Mutating a nanobody against an IS1 family transposase

The starting design was a 122-residue nanobody modelled against an IS1 family transposase from Flavobacteriaceae, or possibly just one domain of it. Structures and effects on binding alike were computed from a model of the interface, and none was measured.

Target sequence: MKYIHCKVFGHDFYISRHVTNFVKEYTCNNCKKEFTTDSSGNITALTPKFKEINQVLGNIHNRRITKARKKLNSDLNLLAFKH

Starting nanobody: QVQLVESGGGLVQPGGSLRLSCAASGFTIEDAIMGWYRQAPGKQRELVARFIGSVVALYADSVKGRFTISGDNAKNTVYLQMNSLKPEDTAVYYCNADLGPFGPYDDEYNYWGQGTQVTVSS

A model of the two together, with the target as the first chain:
């Protein structure tokens, strides 16, 4: 029933994980199948290969966020140092 | 400053092999999506291979089994080993780095080398 529903009416997604600003993982509320954003911005099945890709993308993203946060903290400390 | 310097292009006979190199500076290849693209005359630039965070390699269907992307993190260099070359592989090959500050696939922060010519002629 839920598989036939998704074939007729399409999937009803919620974002199950934010991998990066541009790459999300989705789960269908009805059939519970998992999906992700590919490099072209299209929604595709969350295969084991895409899970591996998304793990590495998430690691890159987190390192870039951490670097940006350290830069901001350094700039704020410099401003506070001036009085 | 981000810089990508390609080398290793040239003229080869069909069935031959070439190894392209892309030396990167201004970032570490482990923190990037590195890629090889190619553009033949009169055609759109197309993806050949991606090397995501120096861990995951992806290939266009047209080159699977013949081309291998790899990297040497210590030299901060990405390679494209091209075997069983065909005339259809003739193109300018470009190294690419995706360095978007908010995550991969941000087109504004894609950096390109100047390209290296690969010619496969019978």
């Amino acid at each position: 029933m839920k598989y036939i529903h998704c074939k007729v009416f399409g999937h009803d997604f919620y974002i199950s994980r934010h991998v990066t600003n541009f790459v999300k993982e989705y789960t269908c509320n009805n059939c519970k199948k998992e999906f992700t954003t590919d490099s072209s911005g299209n929604i595709t099945a969350l295969t084991p290969k895409f899970k591996e890709i998304n793990q590495v993308l998430g690691n890159i993203h987190n390192r870039r966020i951490t670097k940006a946060r350290k830069k901001l903290n350094s700039d704020l400390n410099l401003l506070a140092f001036k009085h | 400053q981000v810089q990508l310097v390609e080398s290793g292009g040239g003229l080869v006979q069909p069935g031959g092999s070439l190894r392209l190199s892309c030396a990167a500076s201004g970032f570490t290849i482990e923190d990037a999506i590195m890629g090889w693209y190619r553009q033949a005359p009169g055609k759109q630039r197309e993806l050949v291979a991606r090397f995501i965070g120096s861990v995951v390699a992806l290939y266009a269907d047209s080159v699977k089994g013949r081309f291998t992307i790899s990297g040497d993190n210590a030299k901060n260099t990405v390679y494209l080993q091209m075997n069983s070359l065909k005339p259809e592989d003739t193109a300018v090959y470009y190294c690419n780095a995706d360095l978007g500050p908010f995550g991969p696939y941000d087109d504004e922060y894609n950096y390109w080398g100047q390209g290296t010519q690969v010619t496969v002629s019978s």

Numbering runs sequentially along each chain, with no antibody scheme. The nanobody lay along a helical stretch of the target and reached into neighbouring loops. In CDR1, Asp31 formed a salt bridge with target Arg63, and Ile33 rested on target Leu57. CDR2 covered the target's Glu52, Ile53 and Val56, while its Arg50 hydrogen-bonded to target Ser39. CDR3 spread over the target's 20–23 loop, Ser39 and Leu57, and made backbone hydrogen bonds with its His61 and Arg64. Each round was built on and compared with the reference, the best design up to that point.

Consider first D31E, which was predicted to worsen binding. The binder's Asp31 had paired with target Arg63 and shared a backbone hydrogen bond with target Arg64. Glutamate keeps the charge and adds one methylene, yet the variant could not be placed with confidence, so no contacts explained the loss. The starting design remained the reference.

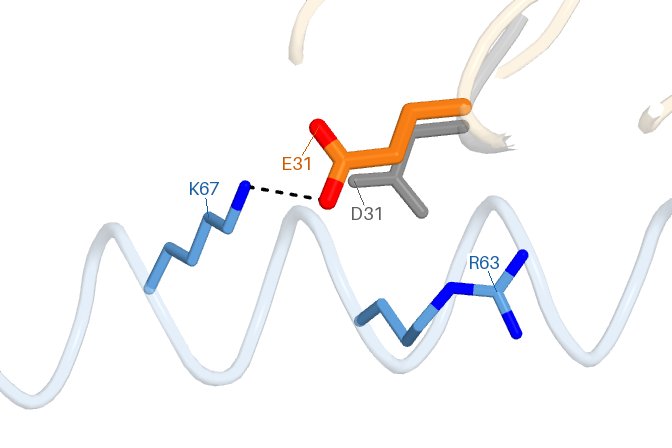
D31E near target Arg63 and Lys67, with the old side chain gray, the new one orange and target residues blue. Only one of the repeated predictions is pictured each time, with dashes for its possible hydrogen bonds; the description keeps to bonds found in a majority of the models.

Round 2 examined E30S/F102Q, and predicted binding was greatly diminished. In the binder, Glu30 had a backbone hydrogen bond with target Arg63, while Phe102 lay against target Asn21 and had another with target His61. No reliable pose emerged. Losing an acid near arginine or losing the aromatic ring might have been responsible.

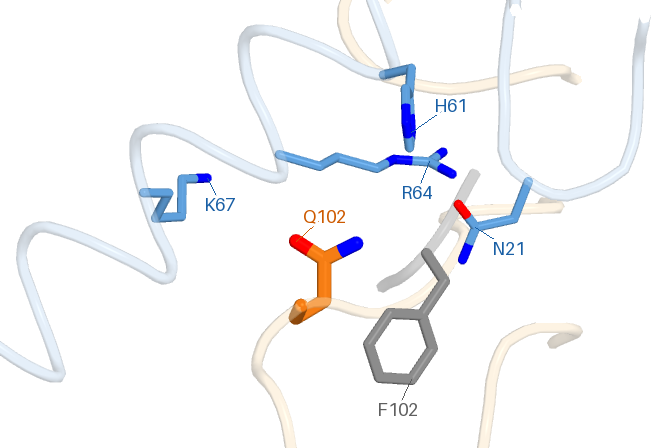
F102Q laid onto the reference pose, with target Asn21, His61, Arg64 and Lys67.

Introduced into CDR2, V56P was a large setback for predicted binding. The binder's Val56 had leaned on target Glu52. Proline removes a backbone NH and restricts the chain, so it may have distorted the loop, though the pose was too uncertain to tell.

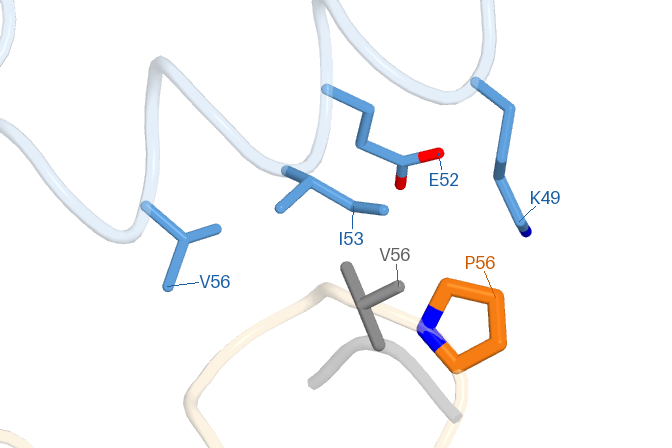
V56P with target Lys49, Glu52, Ile53 and Val56.

Next came I33W/Y105I, which sharply weakened binding in the model and left no trustworthy pose. Both binder residues had touched target Leu57, and Tyr105 also reached target Val23 and Ser39. Tryptophan may have crowded that surface, or isolitary isoleucine may have covered too little of it.

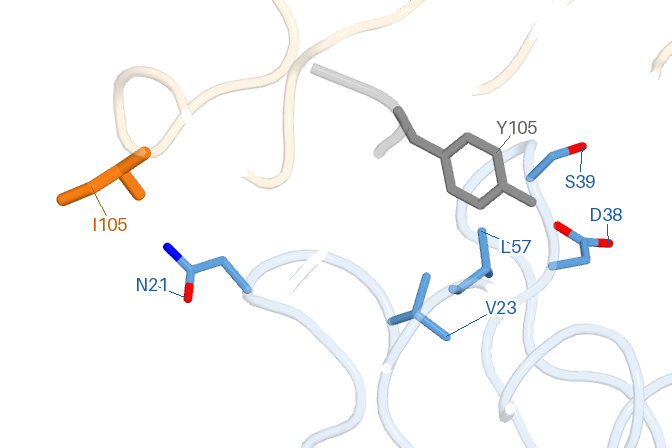
Y105I laid onto the reference pose, with target Asn21, Val23, Asp38, Ser39 and Leu57.

Round 5 tested V56S/P101E/F102R, and computed binding fell steeply. The binder's Val56 and Phe102 had packed against target Glu52 and Asn21 respectively, while Pro101 only grazed target Arg64. Every replacement was polar or charged, plausibly a poor trade for nonpolar packing, but no dependable pose showed which mattered.

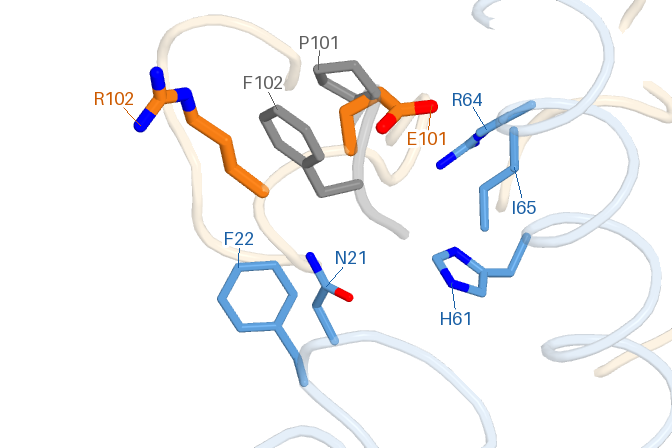
P101E/F102R laid onto the reference pose, with target Asn21, Phe22, His61, Arg64 and Ile65.

In the same binder, G53I/V56M/Y105H was a major predicted setback, with no convincing placement. The binder's Gly53 had skimmed target Val56 and Ile60, where a branched side chain might not fit. The other mutations altered the residues facing target Glu52 and the target's Val23, Ser39 and Leu57, so the cause stayed open.

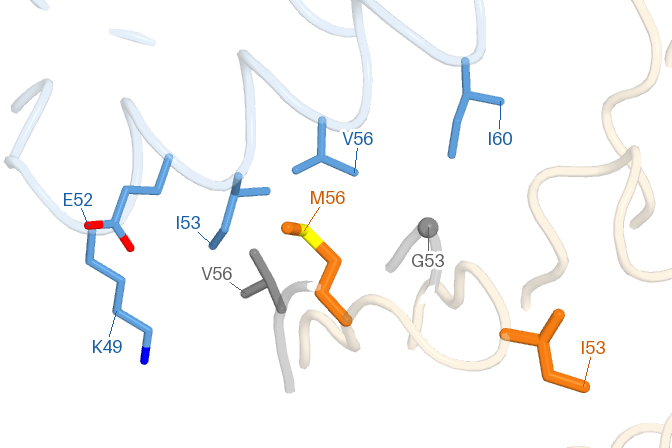
V56M and G53I with target Lys49, Glu52, Ile53, Val56 and Ile60.

Take I33L/V56W/L99Q, which was expected to make binding much worse. It reshaped the side chain on target Leu57, put a large ring where valine had met target Glu52, and made a residue at the fringe of target Arg64 polar. Without a credible pose, these effects could not be separated. The starting design still stood.

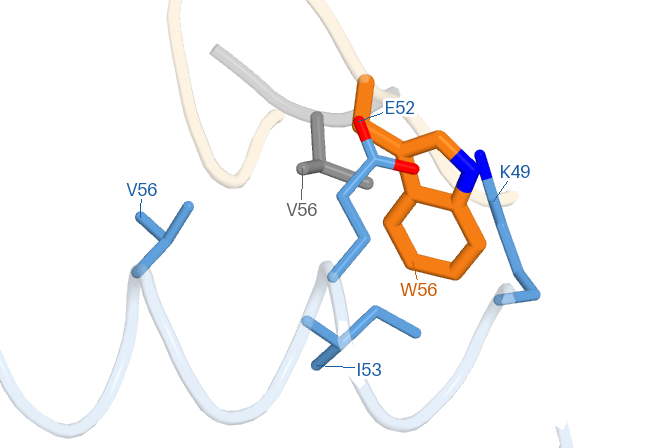
V56W laid onto the reference pose, with target Lys49, Glu52, Ile53 and Val56.

Round 8 examined D106L, and predicted binding was enhanced. The binder's Asp106 had lain against target Phe22, but leucine held no consistent contact at all. Instead, binder Phe102 left target Asn21 for the target's Thr20, Leu57 and Ile60. Binder Ile33 lost target Leu57, and binder Asp98 lost its backbone bond with target Arg64. The benefit was probably indirect, with removal of the acid letting CDR3 settle onto more hydrophobic surface. This became the reference.

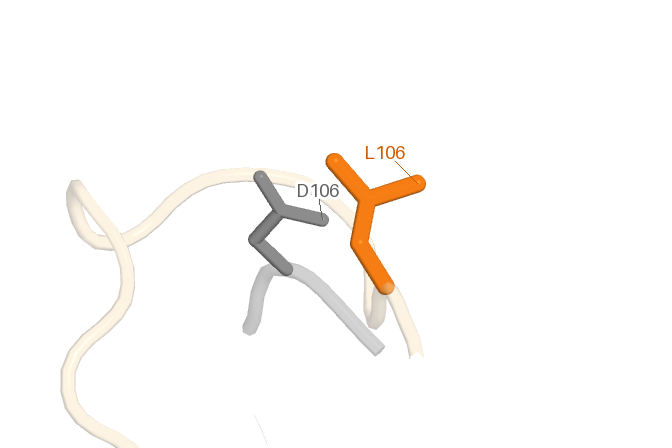
D106L with the old binder laid onto the new pose and no target residue close enough to draw.

Added to that design, E30F/G53L was a severe setback for modelled binding and gave no reliable pose. Phenylalanine replaced the acid whose position shared a backbone bond with target Arg63, and leucine added bulk beside target Val56 and Ile60. Either could have disturbed the fit along the helix.

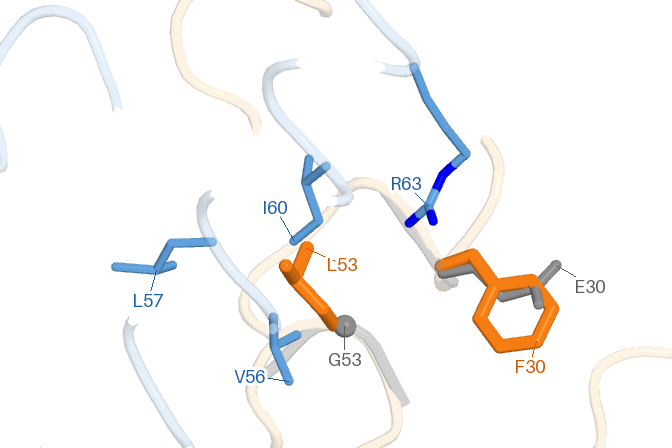
G53L and E30F laid onto the reference pose, with target Val56, Leu57, Ile60 and Arg63.

Consider L58T/P101L, which improved predicted binding. The binder's Pro101 had by now been resting on target Phe22, whereas Leu101 lay across the target's Leu57, Ile60 and Arg64, a good match for an aliphatic side chain. Binder Thr58 only brushed target Lys49 and Ile53, loosening leucine's hold on the latter. Elsewhere, binder Ile33 and Ile52 picked up target Leu57, and binder Ala57 gained a backbone hydrogen bond with target Lys49. Binder Gly100 gave up its bond with target Arg64, and Phe102 released target Thr20 and Ile60. Better coverage of the helix seems the likely explanation, though neither mutation was isolated. Both were carried forward.

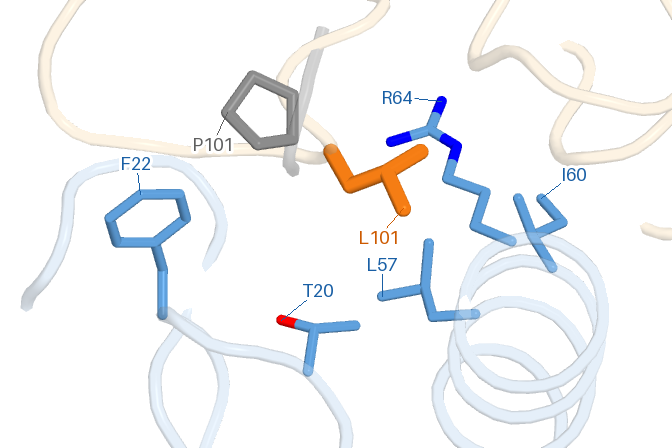
P101L with target Thr20, Phe22, Leu57, Ile60 and Arg64.

Round 11 looked at L101F/G103A, and predicted binding was much diminished. Binder Phe101 kept leucine's partners and added target Thr20, while Ala103 pressed on target Phe22, which glycine had hardly reached. However, binder Phe102 lost target Leu57. The added bulk may have pushed CDR3 out of its preferred seat.

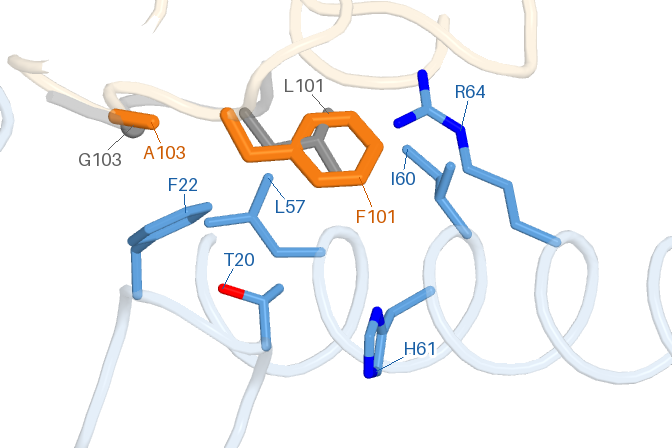
L101F/G103A with target Thr20, Phe22, Leu57, Ile60, His61 and Arg64.

On its own, L101F was also a predicted setback, though a smaller one. The ring met target Thr20, Ile60 and Arg64, but both it and binder Phe102 were now off target Leu57. Leucine apparently fitted this patch better, and the comparison suggested that G103A had added a cost of its own.

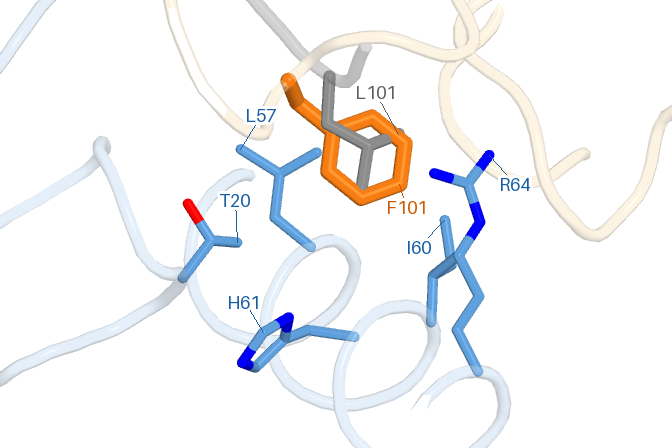
L101F with target Thr20, Leu57, Ile60, His61 and Arg64.

Then came L101Y, which worsened computed binding. Tyrosine likewise exchanged target Leu57 for Thr20 while keeping Ile60 and Arg64, and it added a hydrogen bond to that arginine. The bond evidently did not compensate for an aromatic ring's poorer fit, and Leu101 stayed.

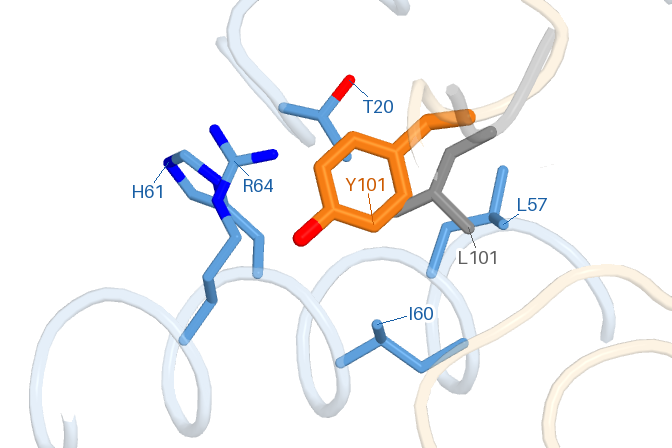
L101Y with target Thr20, Leu57, Ile60, His61 and Arg64.

Round 14 revisited D31E, and predicted binding was essentially unaffected. Glutamate preserved the salt bridge with target Arg63 and the backbone bond with target Arg64. Either acid seemed to serve here, unlike in the starting design, so the effect depended on the rest of the binder. The reference was unchanged.

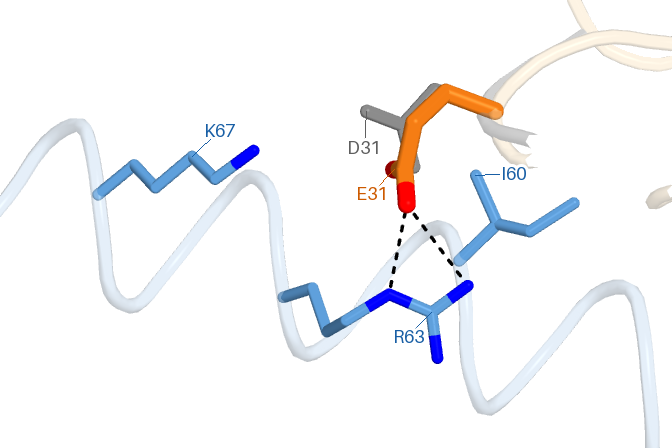
D31E with target Ile60, Arg63 and Lys67.

Introduced together, R50Y/G100D/G103Y were a large setback in the model. Tyrosine at binder position 50 lost arginine's hydrogen bond to target Ser39. Both glycines had just skirted target Phe22; Asp100 found no stable partner, while Tyr103 packed against it. The lost bond or a less pliable CDR3 could each have outweighed that contact.

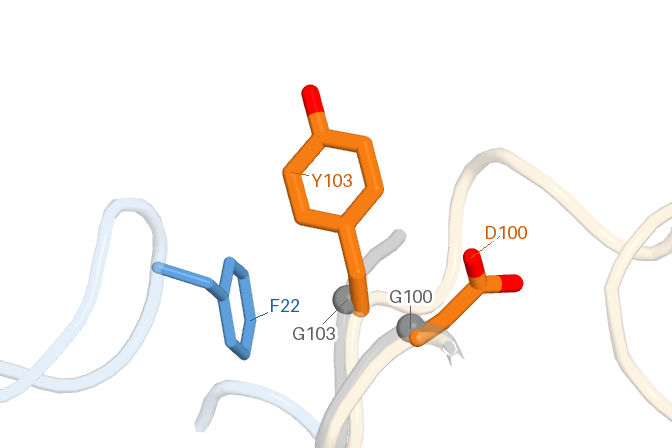
G103Y and G100D with target Phe22.

Take next G53I/V55T, which made predicted binding far worse and could not be confidently placed. Threonine put a hydroxyl where binder Val55 had met target Val56, and isoleucine enlarged binder position 53 beside target Val56 and Ile60. Polarity and crowding were both plausible causes.

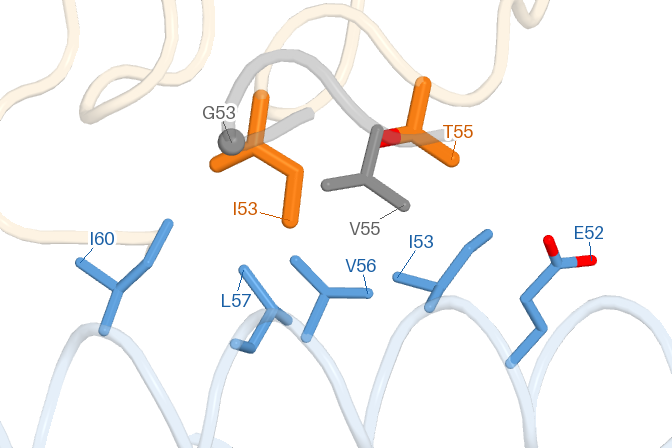
G53I/V55T with target Glu52, Ile53, Val56, Leu57 and Ile60.

Round 17 examined D31E/A32V/F102Y, and predicted binding was enhanced. Binder Glu31 kept its bonds with target Arg63 and Arg64. Val32 grazed target Ile60, as alanine had, and now Arg64 too. Tyr102 sat on target Ser39 and Leu57 just as phenylalanine had, its hydroxyl perhaps suiting that partly polar spot. Since D31E alone had been neutral, the other two were the likelier contributors, but the contacts changed too little to explain the gain. All three entered the reference.

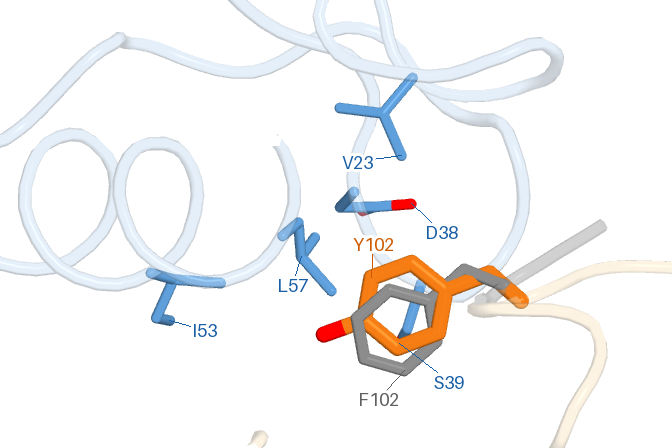
F102Y with target Val23, Asp38, Ser39, Ile53 and Leu57.

Placed in this background, E31D/I52E/L101Y was a heavy predicted setback with no dependable pose. It shortened the acid paired with target Arg63 and restored the tyrosine previously disfavored at 101. It also put a charge where binder Ile52 had nestled against the target's Ile53, Val56 and Leu57. Burying a carboxylate there should be costly, although that was not tested separately.

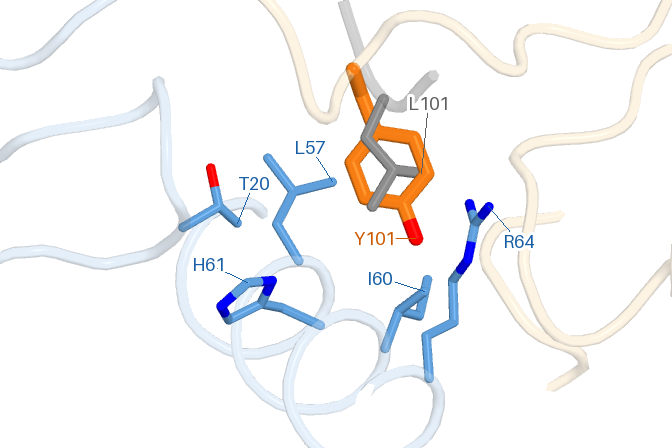
L101Y with target Thr20, Leu57, Ile60, His61 and Arg64.

Consider G53S/P104Y, which greatly worsened modelled binding. Serine added a small polar group beside target Val56 and Ile60, and tyrosine replaced the binder proline now resting on target Phe22. Glycine and proline both shape loops, so either change may have altered the backbone, but the pose was too doubtful to say.

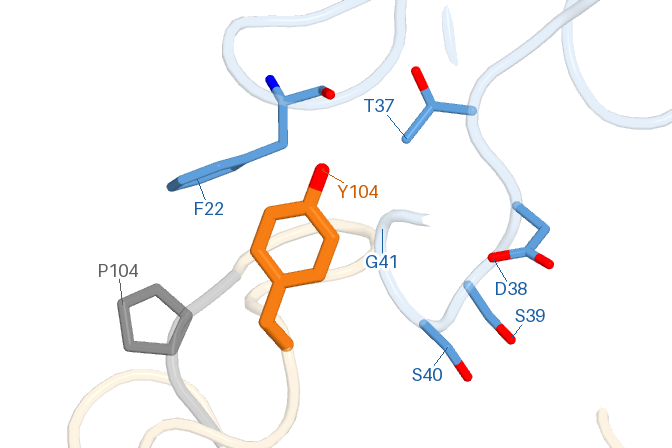
P104Y laid onto the reference pose, with target Phe22, Thr37, Asp38, Ser39, Ser40 and Gly41.

The best design overall was that of round 17, carrying D31E/A32V/L58T/P101L/F102Y/D106L. It was predicted to bind far better than the start, with moderate confidence in its interface.

Final nanobody: QVQLVESGGGLVQPGGSLRLSCAASGFTIEEVIMGWYRQAPGKQRELVARFIGSVVATYADSVKGRFTISGDNAKNTVYLQMNSLKPEDTAVYYCNADLGLYGPYLDEYNYWGQGTQVTVSS

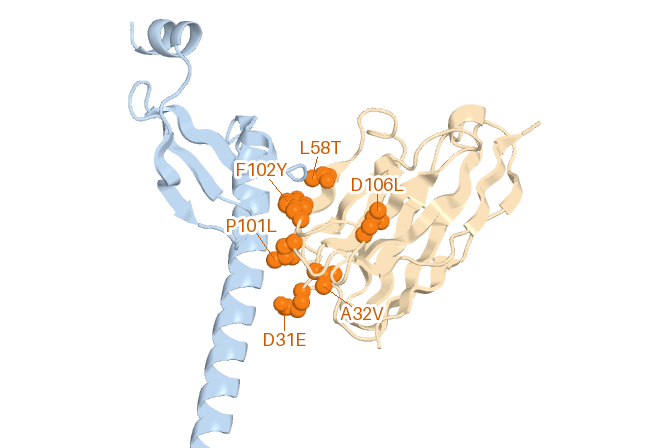
The final complex, with the target pale blue, the binder pale orange and the side chains that differ from the start as orange spheres.

The predictions favored a binder that covers the target's hydrophobic helical face of Ile53, Val56, Leu57 and Ile60 with aliphatic side chains. Binder Ile33, Ile52, Val55 and Leu101 did this, with leucine preferred to either aromatic ring tried at 101. Around that core, the favored design had an acid at 31 for target Arg63, Arg50 bonded to target Ser39, an aromatic at 102 over target Ser39 and Leu57, and Pro104 on target Phe22. Binder Val56 and Thr58 met target Glu52 and Ile53, and backbone hydrogen bonds tied binder Ala57 to target Lys49 and binder Glu31 and Leu99 to target Arg64. Leucine was preferred to aspartate at 106, even without a steady contact.

The predictions disfavored proline at binder position 56 and every design that replaced that valine, Gly53 or Gly103, or put a polar residue at 52 or 55. Most of those mutations came in combinations, so they are cautions more than rules. An extra contact or hydrogen bond was not enough when it came with looser packing on target Leu57.